Interviewer: The site on the sulfur relay protein DsrC mixes acidic and basic side chains with exposed aromatic and aliphatic ones, mostly on helices. How does an antibody Fv cover the greasy parts while satisfying the charges around them?

The target is: MGITQLKQATAFIAVEVDEEGFLEDFNNWSESFADAIALDHGLTLDYEKLQLVGRMREAYVRNGSIISLRKMCRENEIDKKRIQHLFGSCLLLWRLSGLPYPGEEARSYLS

The starting Fv, numbered sequentially along each chain, is: VH: EVQLVESGGGLVQPGGSLRLSCAASGFTFSDYFMHWVRQAPGKGLEWVARIVVSDGYTRYADSVKGRFTISADTSKNTAYLQMNSLRAEDTAVYYCSRLDQLKISSADVWGQGTLVTVSS VL: DIQMTQSPSSLSASVGDRVTITCRASQDIWYFLAWYQQKPGKAPKLLIYSATSLQSGVPSRFSGSRSGTDFTLTISSLQPEDFATYYCQQDFSTTSTFGQGTKVEIK

In silico complex, binder last:
Amino acid sequence: MGITQLKQATAFIAVEVDEEGFLEDFNNWSESFADAIALDHGLTLDYEKLQLVGRMREAYVRNGSIISLRKMCRENEIDKKRIQHLFGSCLLLWRLSGLPYPGEEARSYLS
Amino acid sequence: EVQLVESGGGLVQPGGSLRLSCAASGFTFSDYFMHWVRQAPGKGLEWVARIVVSDGYTRYADSVKGRFTISADTSKNTAYLQMNSLRAEDTAVYYCSRLDQLKISSADVWGQGTLVTVSS
Amino acid sequence: DIQMTQSPSSLSASVGDRVTITCRASQDIWYFLAWYQQKPGKAPKLLIYSATSLQSGVPSRFSGSRSGTDFTLTISSLQPEDFATYYCQQDFSTTSTFGQGTKVEIK
Repeated sequence: MGITQLKQATAFIAVEVDEEGFLEDFNNWSESFADAIALDHGLTLDYEKLQLVGRMREAYVRNGSIISLRKMCRENEIDKKRIQHLFGSCLLLWRLSGLPYPGEEARSYLS
Repeated sequence: EVQLVESGGGLVQPGGSLRLSCAASGFTFSDYFMHWVRQAPGKGLEWVARIVVSDGYTRYADSVKGRFTISADTSKNTAYLQMNSLRAEDTAVYYCSRLDQLKISSADVWGQGTLVTVSS
Repeated sequence: DIQMTQSPSSLSASVGDRVTITCRASQDIWYFLAWYQQKPGKAPKLLIYSATSLQSGVPSRFSGSRSGTDFTLTISSLQPEDFATYYCQQDFSTTSTFGQGTKVEIK
């Protein structure tokens, strides 16, 4: 994926990701970034998927912490089973949402 | 011609039950979300429930949760609203509408509505 | 729930006037907002979807705009058939909500 290679060179499309493909700067997220990640995983971002990405990003802004992931899902009524049905994993939703690297323990939980 | 037709409204006593139907035609029913929206006499619009027709996923307004059930039967191209434990404040015209999965916030087709009156 | 505060609740205008109606969301709802027109005894009619996109068959005098959590429906030159009640609706959260409505009346 072209986006995942941009960390070392800013000439590609102006989006930097880390070695695992997580967005470096939360504020550099775009729908084009999300579409590129979705395409790489065989998904098309329809209305419902984009709605969940938006709610995940707003929950992150409101809570500001990876430690509060369970809280974000519970308090924002994000349905974990629905996420798994639509995306296959919470981790993919996390990547699509442009959230920063979650740490090894949280990454395992999101998978 | 794309069309939604509601039926099943009427007069019912408090505590009673009623089932509304929304018959769809002219489009691929399973490609849409279906909504129920109600409007009390002289009042504004209130969203009631939504169903993703293709997989049966539902959401409800807090005011009806536990009392109303939205469902869809793809073999009949029909959405339903089962209303139980009806109260006077449920009196309204009930509309069904479809929501396009490809266009954000686009309930582009509505039925003409069916009146539900909850009165002693 | 996300509150949609719609203003004004009513307004009087003449044919040819520019009319603006606003909705403010209690939190960011991105572009998950629609505008509807409703005439007495009729079902709502979609005017604007995705905050700014004009629905097919709707006259180009209608437009929608967004600035943060503030959304505006504009009718550039009011016509006789535009006297109606207008509603915004957010569809961002797990529960959808409508604004209270704006009645546009002839002056």

Designer: All structures and binding effects here come from computation, not measurement. At the start, heavy Phe33, Leu99 and Ile104 and light Phe32 and Asp91 surround the target's Tyr47. Light Trp30 and Phe92 lie against the target helix around Gly54, and heavy Asp55 forms a salt bridge with the target's Arg82. Each mutant is compared with the reference, the best design so far.

Interviewer: What does heavy p.Ser105Asn do?

Designer: It is predicted to be very harmful. The serine only grazes the target's Tyr47, yet with asparagine the complex has no reliable pose. There may be too little room for the larger amide.

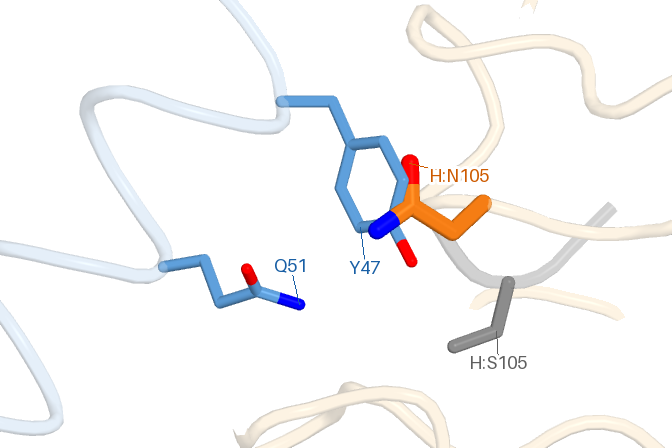
Heavy p.Ser105Asn, overlaid on the reference pose near target Tyr47 and Gln51, with the old side chain gray, the new orange and the target blue. Dashes in these pictures mark polar contacts in a single prediction; some don't hold up in repeat predictions, and the text doesn't count them.

Interviewer: And heavy p.Gln101His?

Designer: The predicted effect is positive, and this mutant becomes the reference. Both residues make the same backbone-to-backbone hydrogen bond with the target's Tyr47, while light Thr94 loses its hold on the target's Glu77. The contacts don't explain the gain.

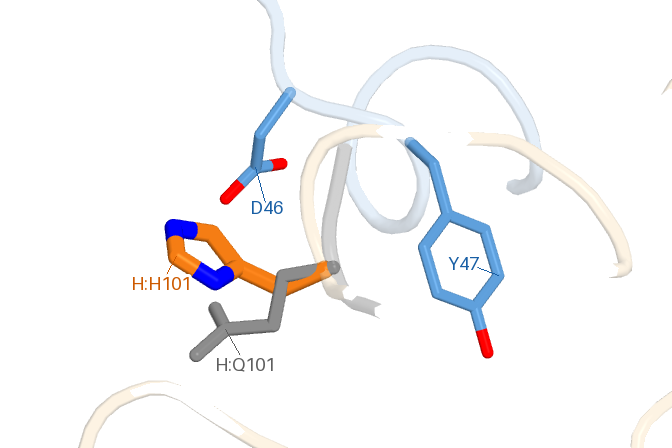
Heavy p.Gln101His beside target Asp46 and Tyr47.

Interviewer: What about heavy p.Phe33Tyr + light p.Thr52Ser + light p.Thr95His?

Designer: That is superior by the score, so all three are kept. Heavy Tyr33 retains the packing on the target's Tyr47 and also reaches Glu48. Light His95 hydrogen-bonds to the target's Glu77, where threonine had no lasting contact. Light position 52 stays off the interface, and heavy Tyr57 loses a hydrogen bond to the target's Asp79. Polar rings plausibly suit these acidic neighbors, but the credit is shared.

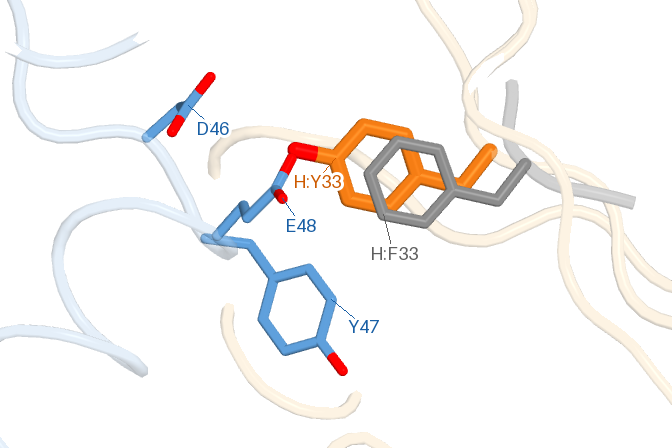
Heavy p.Phe33Tyr with target Asp46, Tyr47 and Glu48.

Interviewer: How does heavy p.Tyr33Arg + light p.Asp28Pro + light p.Phe92Leu fare?

Designer: The predicted effect is strongly negative, and no dependable pose emerges. The mutant gives up one ring on the target's Tyr47 and Glu48, and another across Gly54, Arg55 and Glu58. Removing light Asp28 should ease repulsion from the target's Glu58, but proline also constrains the loop. No single mutation can be blamed.

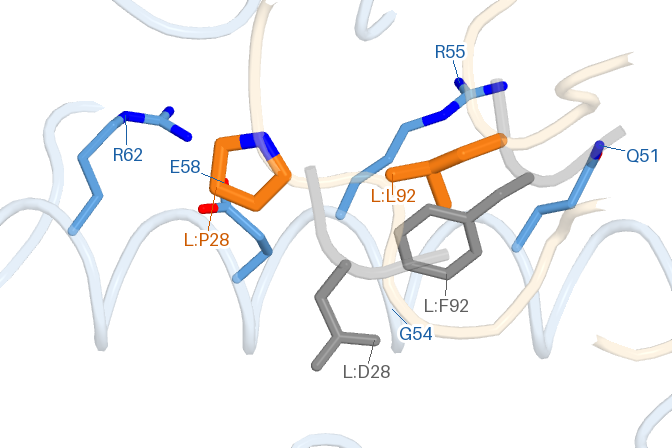
Light p.Phe92Leu and light p.Asp28Pro near target Gly54, Arg55, Glu58 and Arg62.

Interviewer: Take heavy p.Arg50Asn + light p.Trp30His + light p.Asp91His.

Designer: It is far inferior by the score, with the binding geometry uncertain. In the reference, light Trp30 spans the target's Trp29, Val53, Gly54, Arg57 and Glu58, hydrogen-bonding to the last. Histidine probably cannot cover that area. Light Asp91's hydrogen bond to the target's Tyr47 and heavy Arg50's faint contacts are disturbed too, so the cause is unresolved.

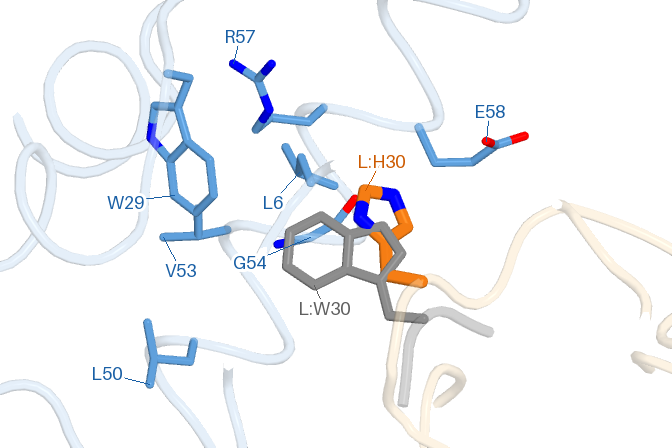
Light p.Trp30His against target Trp29, Val53, Gly54, Arg57 and Glu58.

Interviewer: What happens with heavy p.Arg59Asn + light p.Phe32Tyr?

Designer: The pair is predicted to be very harmful. Light Tyr32 gains hydrogen bonds to the target backbone at Tyr47 and Gln51 but loses phenylalanine's packing on Leu50. Heavy Leu99 comes off the target's Tyr47, and heavy Asn59 lacks arginine's faint contact with the target's Asn76 and Glu77. Heavy Tyr57 regains its bond to the target's Asp79. The new hydrogen bonds may not repay the lost packing, though either mutation could be responsible.

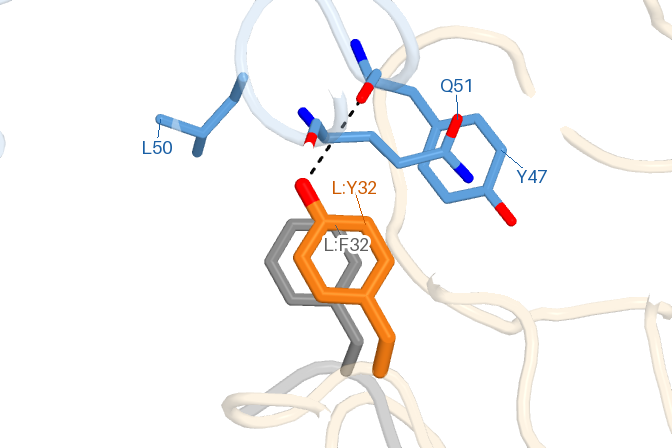
Light p.Phe32Tyr among target Tyr47, Leu50 and Gln51.

Interviewer: And heavy p.Arg50Lys + heavy p.Val52Ile + light p.Phe92Ser?

Designer: By the score it is greatly inferior, and the Fv cannot be placed with confidence. Heavy Arg50 and Val52 only skim the target, around Glu48. Light Phe92 covers the target's Gly54, where the absent side chain leaves a flat spot suited to a ring. Serine would leave that bare, a plausible but unisolated cause.

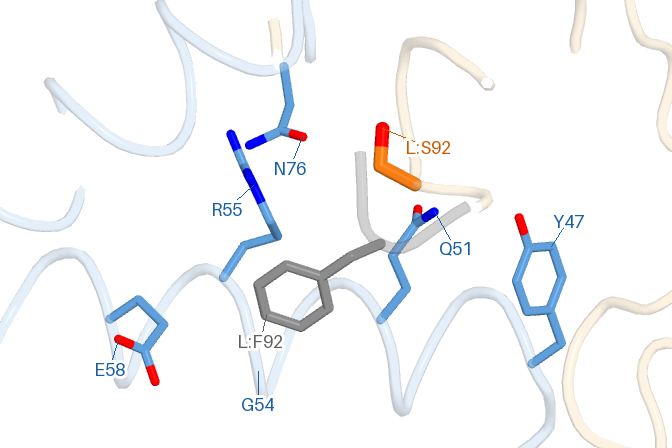
Light p.Phe92Ser, overlaid on the reference pose near target Gly54, Arg55 and Glu58.

Interviewer: How about heavy p.Arg59Phe + heavy p.Asp100Leu + light p.Phe92Val?

Designer: A large negative effect is predicted, again without a trustworthy pose. Two charged heavy-chain residues at the fringe, near the target's Asn76 and Tyr47 respectively, turn hydrophobic. Light Val92 stays nonpolar but is probably too short to span the target's Gly54, Arg55 and Glu58.

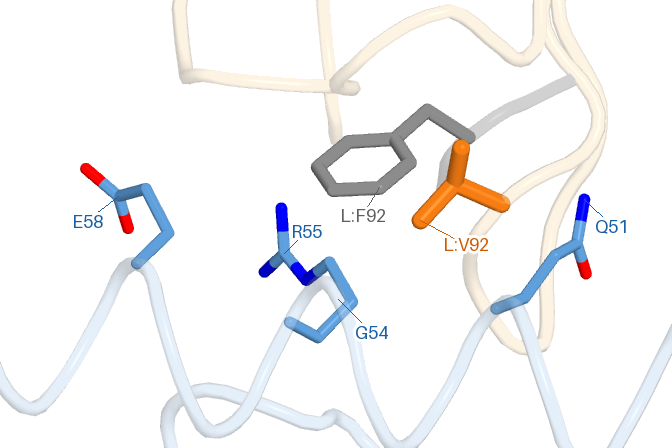
Light p.Phe92Val facing target Gln51, Gly54, Arg55 and Glu58.

Interviewer: What of heavy p.Arg50Lys + light p.Phe92Val?

Designer: This is predicted to be severely harmful, and the pose is unsettled. Lysine preserves the charge near the target's Glu48, which makes the lost ring over Gly54 the natural suspect. Still, arginine's shape could matter, and neither position is changed alone.

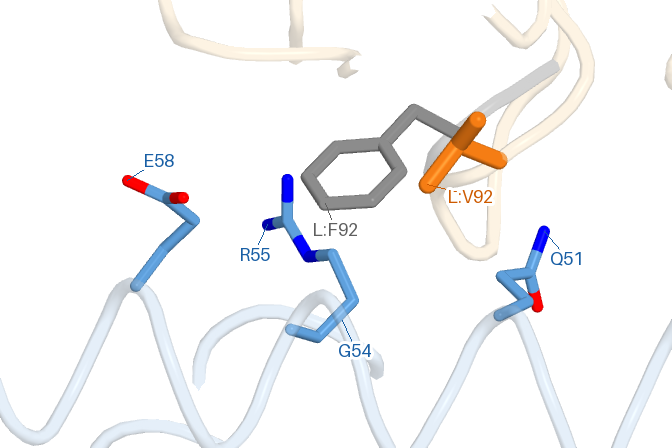
Light p.Phe92Val, overlaid on the reference pose by target Gln51, Gly54, Arg55 and Glu58.

Interviewer: What comes of heavy p.Leu102Arg + heavy p.Ala107Asp?

Designer: The pair is predicted to be helpful and joins the reference. Heavy Leu102 packs against the target's Asp46, whereas arginine only brushes it, although its charge may suit that acid better. Heavy position 107 makes no persistent contact either way. Elsewhere, light Ser93 gains a backbone hydrogen bond to the target's Arg55, and light Thr94 settles against the target's Asn76. The benefit may be partly indirect.

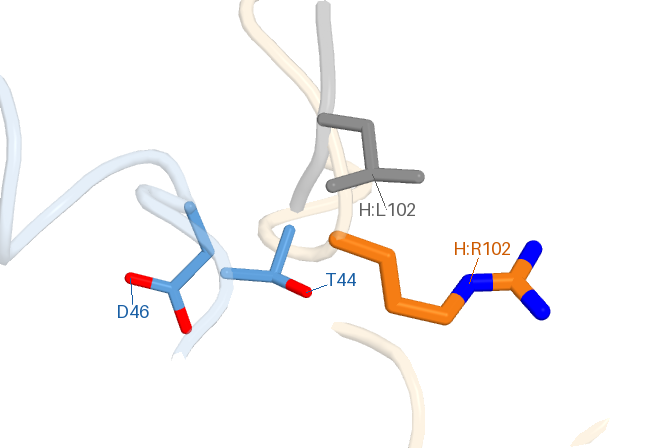
Heavy p.Leu102Arg near target Thr44 and Asp46.

Interviewer: And light p.Thr94Ile?

Designer: It is predicted to be harmless, but brings no gain, so the reference stands. Isoleucine keeps the packing on the target's Asn76 and Glu77 while losing threonine's hydrogen bond to the Glu75 backbone. Light Ser93's bond to the target's Arg55 also goes. Both bonds appear dispensable.

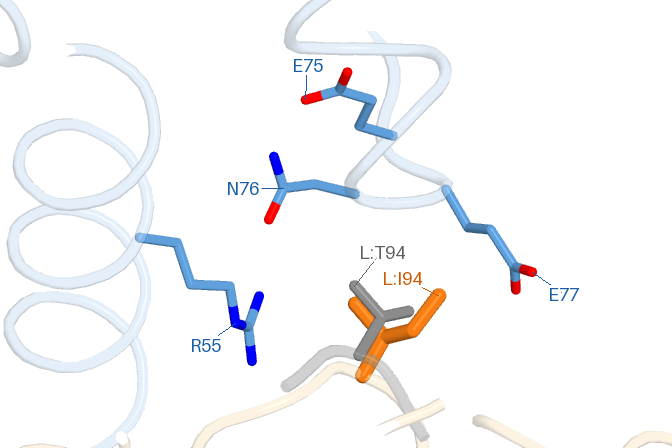
Light p.Thr94Ile with target Arg55, Glu75, Asn76 and Glu77.

Interviewer: Consider heavy p.Leu99Thr + heavy p.His101Gln + light p.Asp91Asn.

Designer: That mutant is inferior by the score. Heavy Thr99 scarcely reaches the target's Tyr47, which leucine packs against. Light Asn91 still packs there but loses aspartate's hydrogen bond to it. Heavy Gln101 keeps the backbone bond, yet reverses an earlier gain. Light Ser93 and Thr94 also lose contacts with the target's Arg55 and Asn76, respectively. All three mutations could contribute.

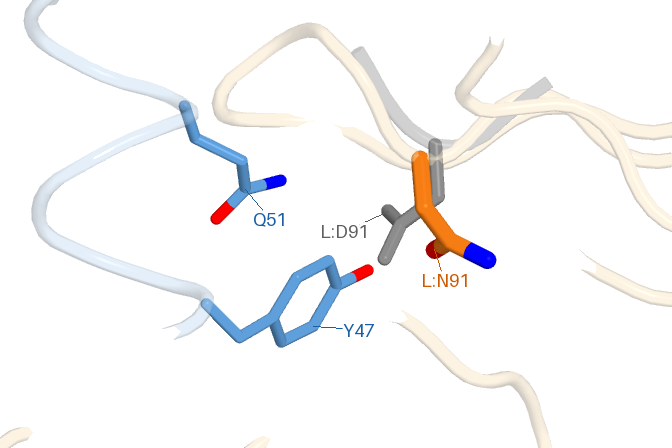
Light p.Asp91Asn beside target Tyr47 and Gln51.

Interviewer: What does heavy p.Val52Thr do?

Designer: The predicted effect is neutral, and valine stays. It lightly touches the target's Glu48 and Arg82, while threonine grazes only Arg82. The two have similar shapes, and this marginal position seems to tolerate a hydroxyl.

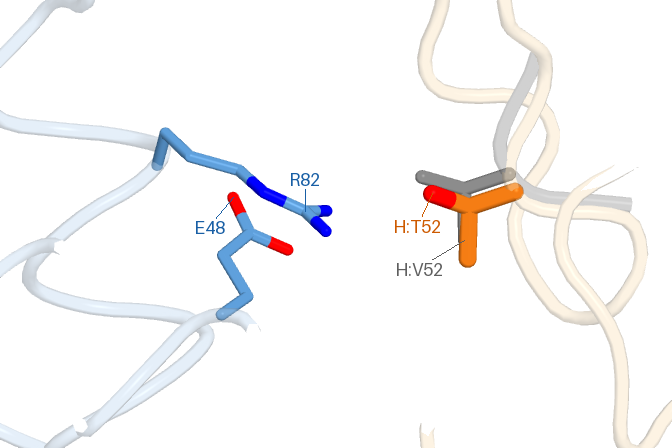
Heavy p.Val52Thr near target Glu48 and Arg82.

Interviewer: And heavy p.Leu99Gly?

Designer: On its own, it is predicted to be very harmful. Leucine rests against the target's Tyr47, and glycine makes no lasting contact. That probably opens a gap beside the ring and may loosen the loop. It fits the earlier decline when threonine is among the mutations.

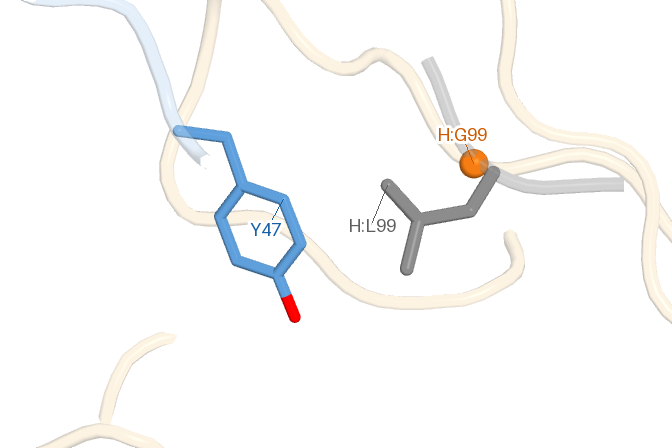
Heavy p.Leu99Gly next to target Tyr47.

Interviewer: How does light p.Asp91Phe fare?

Designer: Its predicted effect is negative. Phenylalanine packs on the target's Tyr47 and makes backbone hydrogen bonds with Tyr47 and Gln51, but its side chain cannot accept one as aspartate does. The loop's contacts shift too: light Phe92 and Ser93 lose backbone bonds to the target's Arg55, Ser93 bonds to the target's Gln51 instead, and light Thr94 leaves the target's Asn76. Together with the asparagine mutant, this suggests a preference for a small carboxylate.

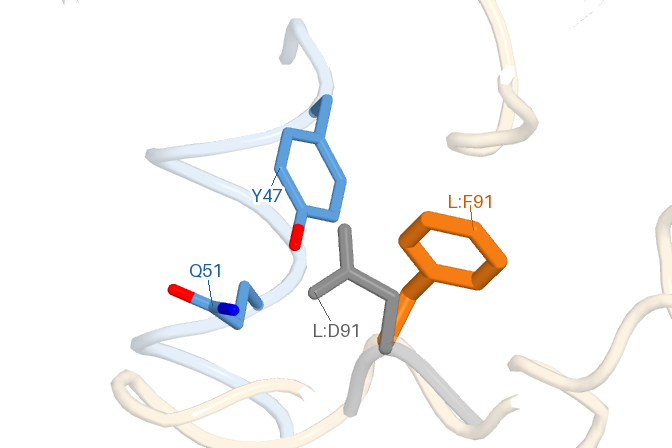
Light p.Asp91Phe with target Tyr47 and Gln51.

Interviewer: What about heavy p.Ser105Ala?

Designer: It is level with the reference by the score and isn't kept. Alanine grazes the target's Tyr47 just as serine does. Given the result with asparagine, small size seems to matter more than the hydroxyl.

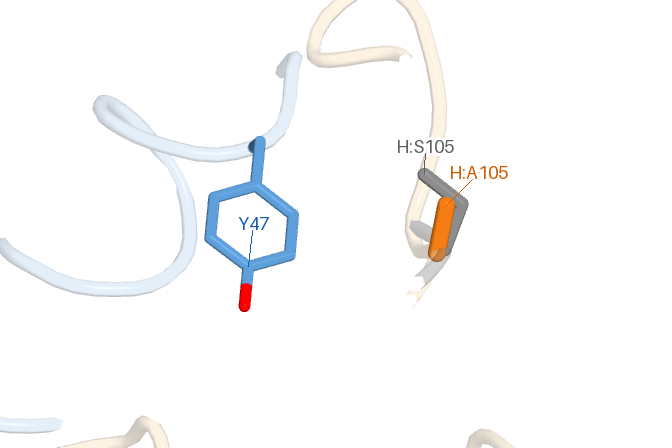
Heavy p.Ser105Ala near target Tyr47.

Interviewer: And heavy p.Arg102Phe?

Designer: That is predicted to be harmful. The ring only skims the target's Asp46 and Tyr47 and offers the acid no countercharge. Light Trp30 gains packing on the target's Val53, but light Ser93 loses its bond to the target's Arg55. Heavy Lys65 loses a salt bridge with the target's Glu77, although heavy Asp62 also escapes that acid's repulsion. As with leucine, a hydrophobe seems less suited here than arginine.

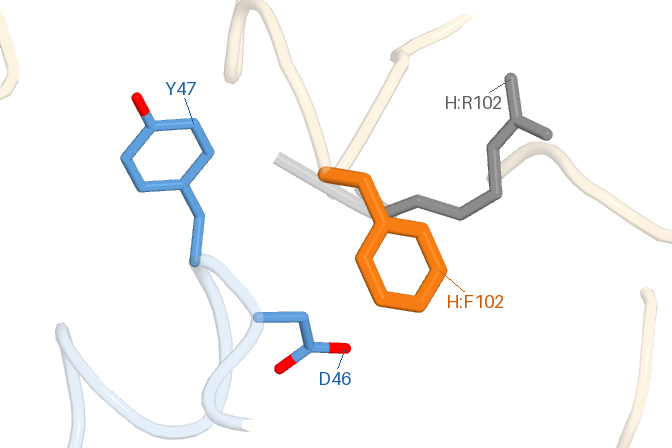
Heavy p.Arg102Phe beside target Asp46 and Tyr47.

Interviewer: What is the effect of heavy p.Asp31Asn + light p.Thr94Ile?

Designer: The predicted effect is about nil, so the reference is unchanged. Heavy position 31 has no regular target contact in either form. Light Ile94 again packs on the target's Asn76 and Glu77 without bonding to Glu75. Light Ser93 and His95 lose their hydrogen bonds to the target's Arg55 and Glu77, respectively, so this edge appears forgiving.

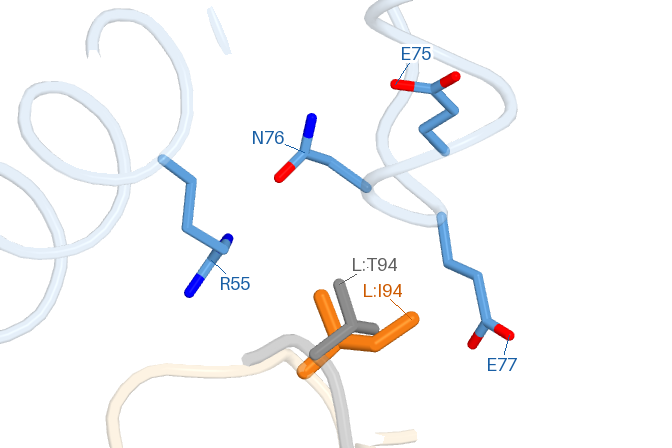
Light p.Thr94Ile among target Arg55, Glu75, Asn76 and Glu77.

Interviewer: Which design is best overall?

Designer: The one carrying heavy p.Phe33Tyr + p.Gln101His + p.Leu102Arg + p.Ala107Asp and light p.Thr52Ser + p.Thr95His. It is far superior to the start by the score, and its interface is predicted with confidence.

Its sequence is: VH: EVQLVESGGGLVQPGGSLRLSCAASGFTFSDYYMHWVRQAPGKGLEWVARIVVSDGYTRYADSVKGRFTISADTSKNTAYLQMNSLRAEDTAVYYCSRLDHRKISSDDVWGQGTLVTVSS VL: DIQMTQSPSSLSASVGDRVTITCRASQDIWYFLAWYQQKPGKAPKLLIYSASSLQSGVPSRFSGSRSGTDFTLTISSLQPEDFATYYCQQDFSTHSTFGQGTKVEIK

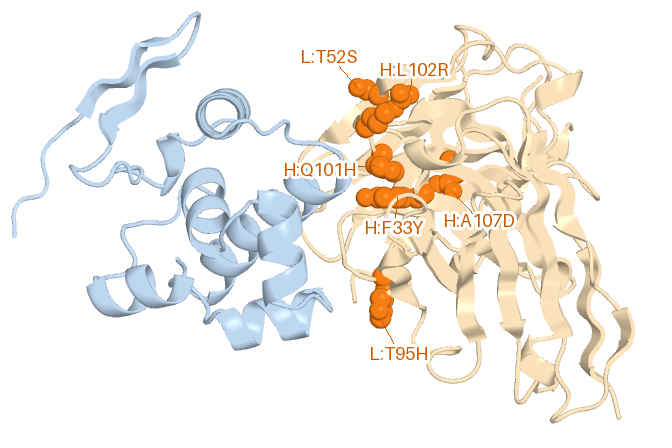
The whole final complex, with the target pale blue, the binder pale orange and side chains that differ from the start as orange spheres.

Interviewer: What does this target want from a binder?

Designer: The predictions favor a close enclosure of its Tyr47: aromatic rings at heavy 33 and light 32, aliphatic bulk at heavy 99 and 104, and a hydrogen-bonding aspartate at light 91. Histidine is preferred to glutamine at heavy 101, and heavy 105 should stay small.

Over the target helix around Gly54, they favor the broad rings of light Trp30 and Phe92, though that evidence comes only from combined mutations. At the rim, the favored design sets heavy Arg102 near the target's Asp46, heavy Asp55 against its Arg82, and heavy Lys65 and light His95 by its Glu77. Light 94 and heavy 52 allow some variation.

The predictions argue against stripping the side chain from heavy 99, putting asparagine at heavy 105, or placing phenylalanine at light 91 or heavy 102. More tentatively, they discourage replacing heavy Arg50 or Arg59, shrinking the light-chain rings, or trading packing around the target's Tyr47 for extra hydrogen bonds.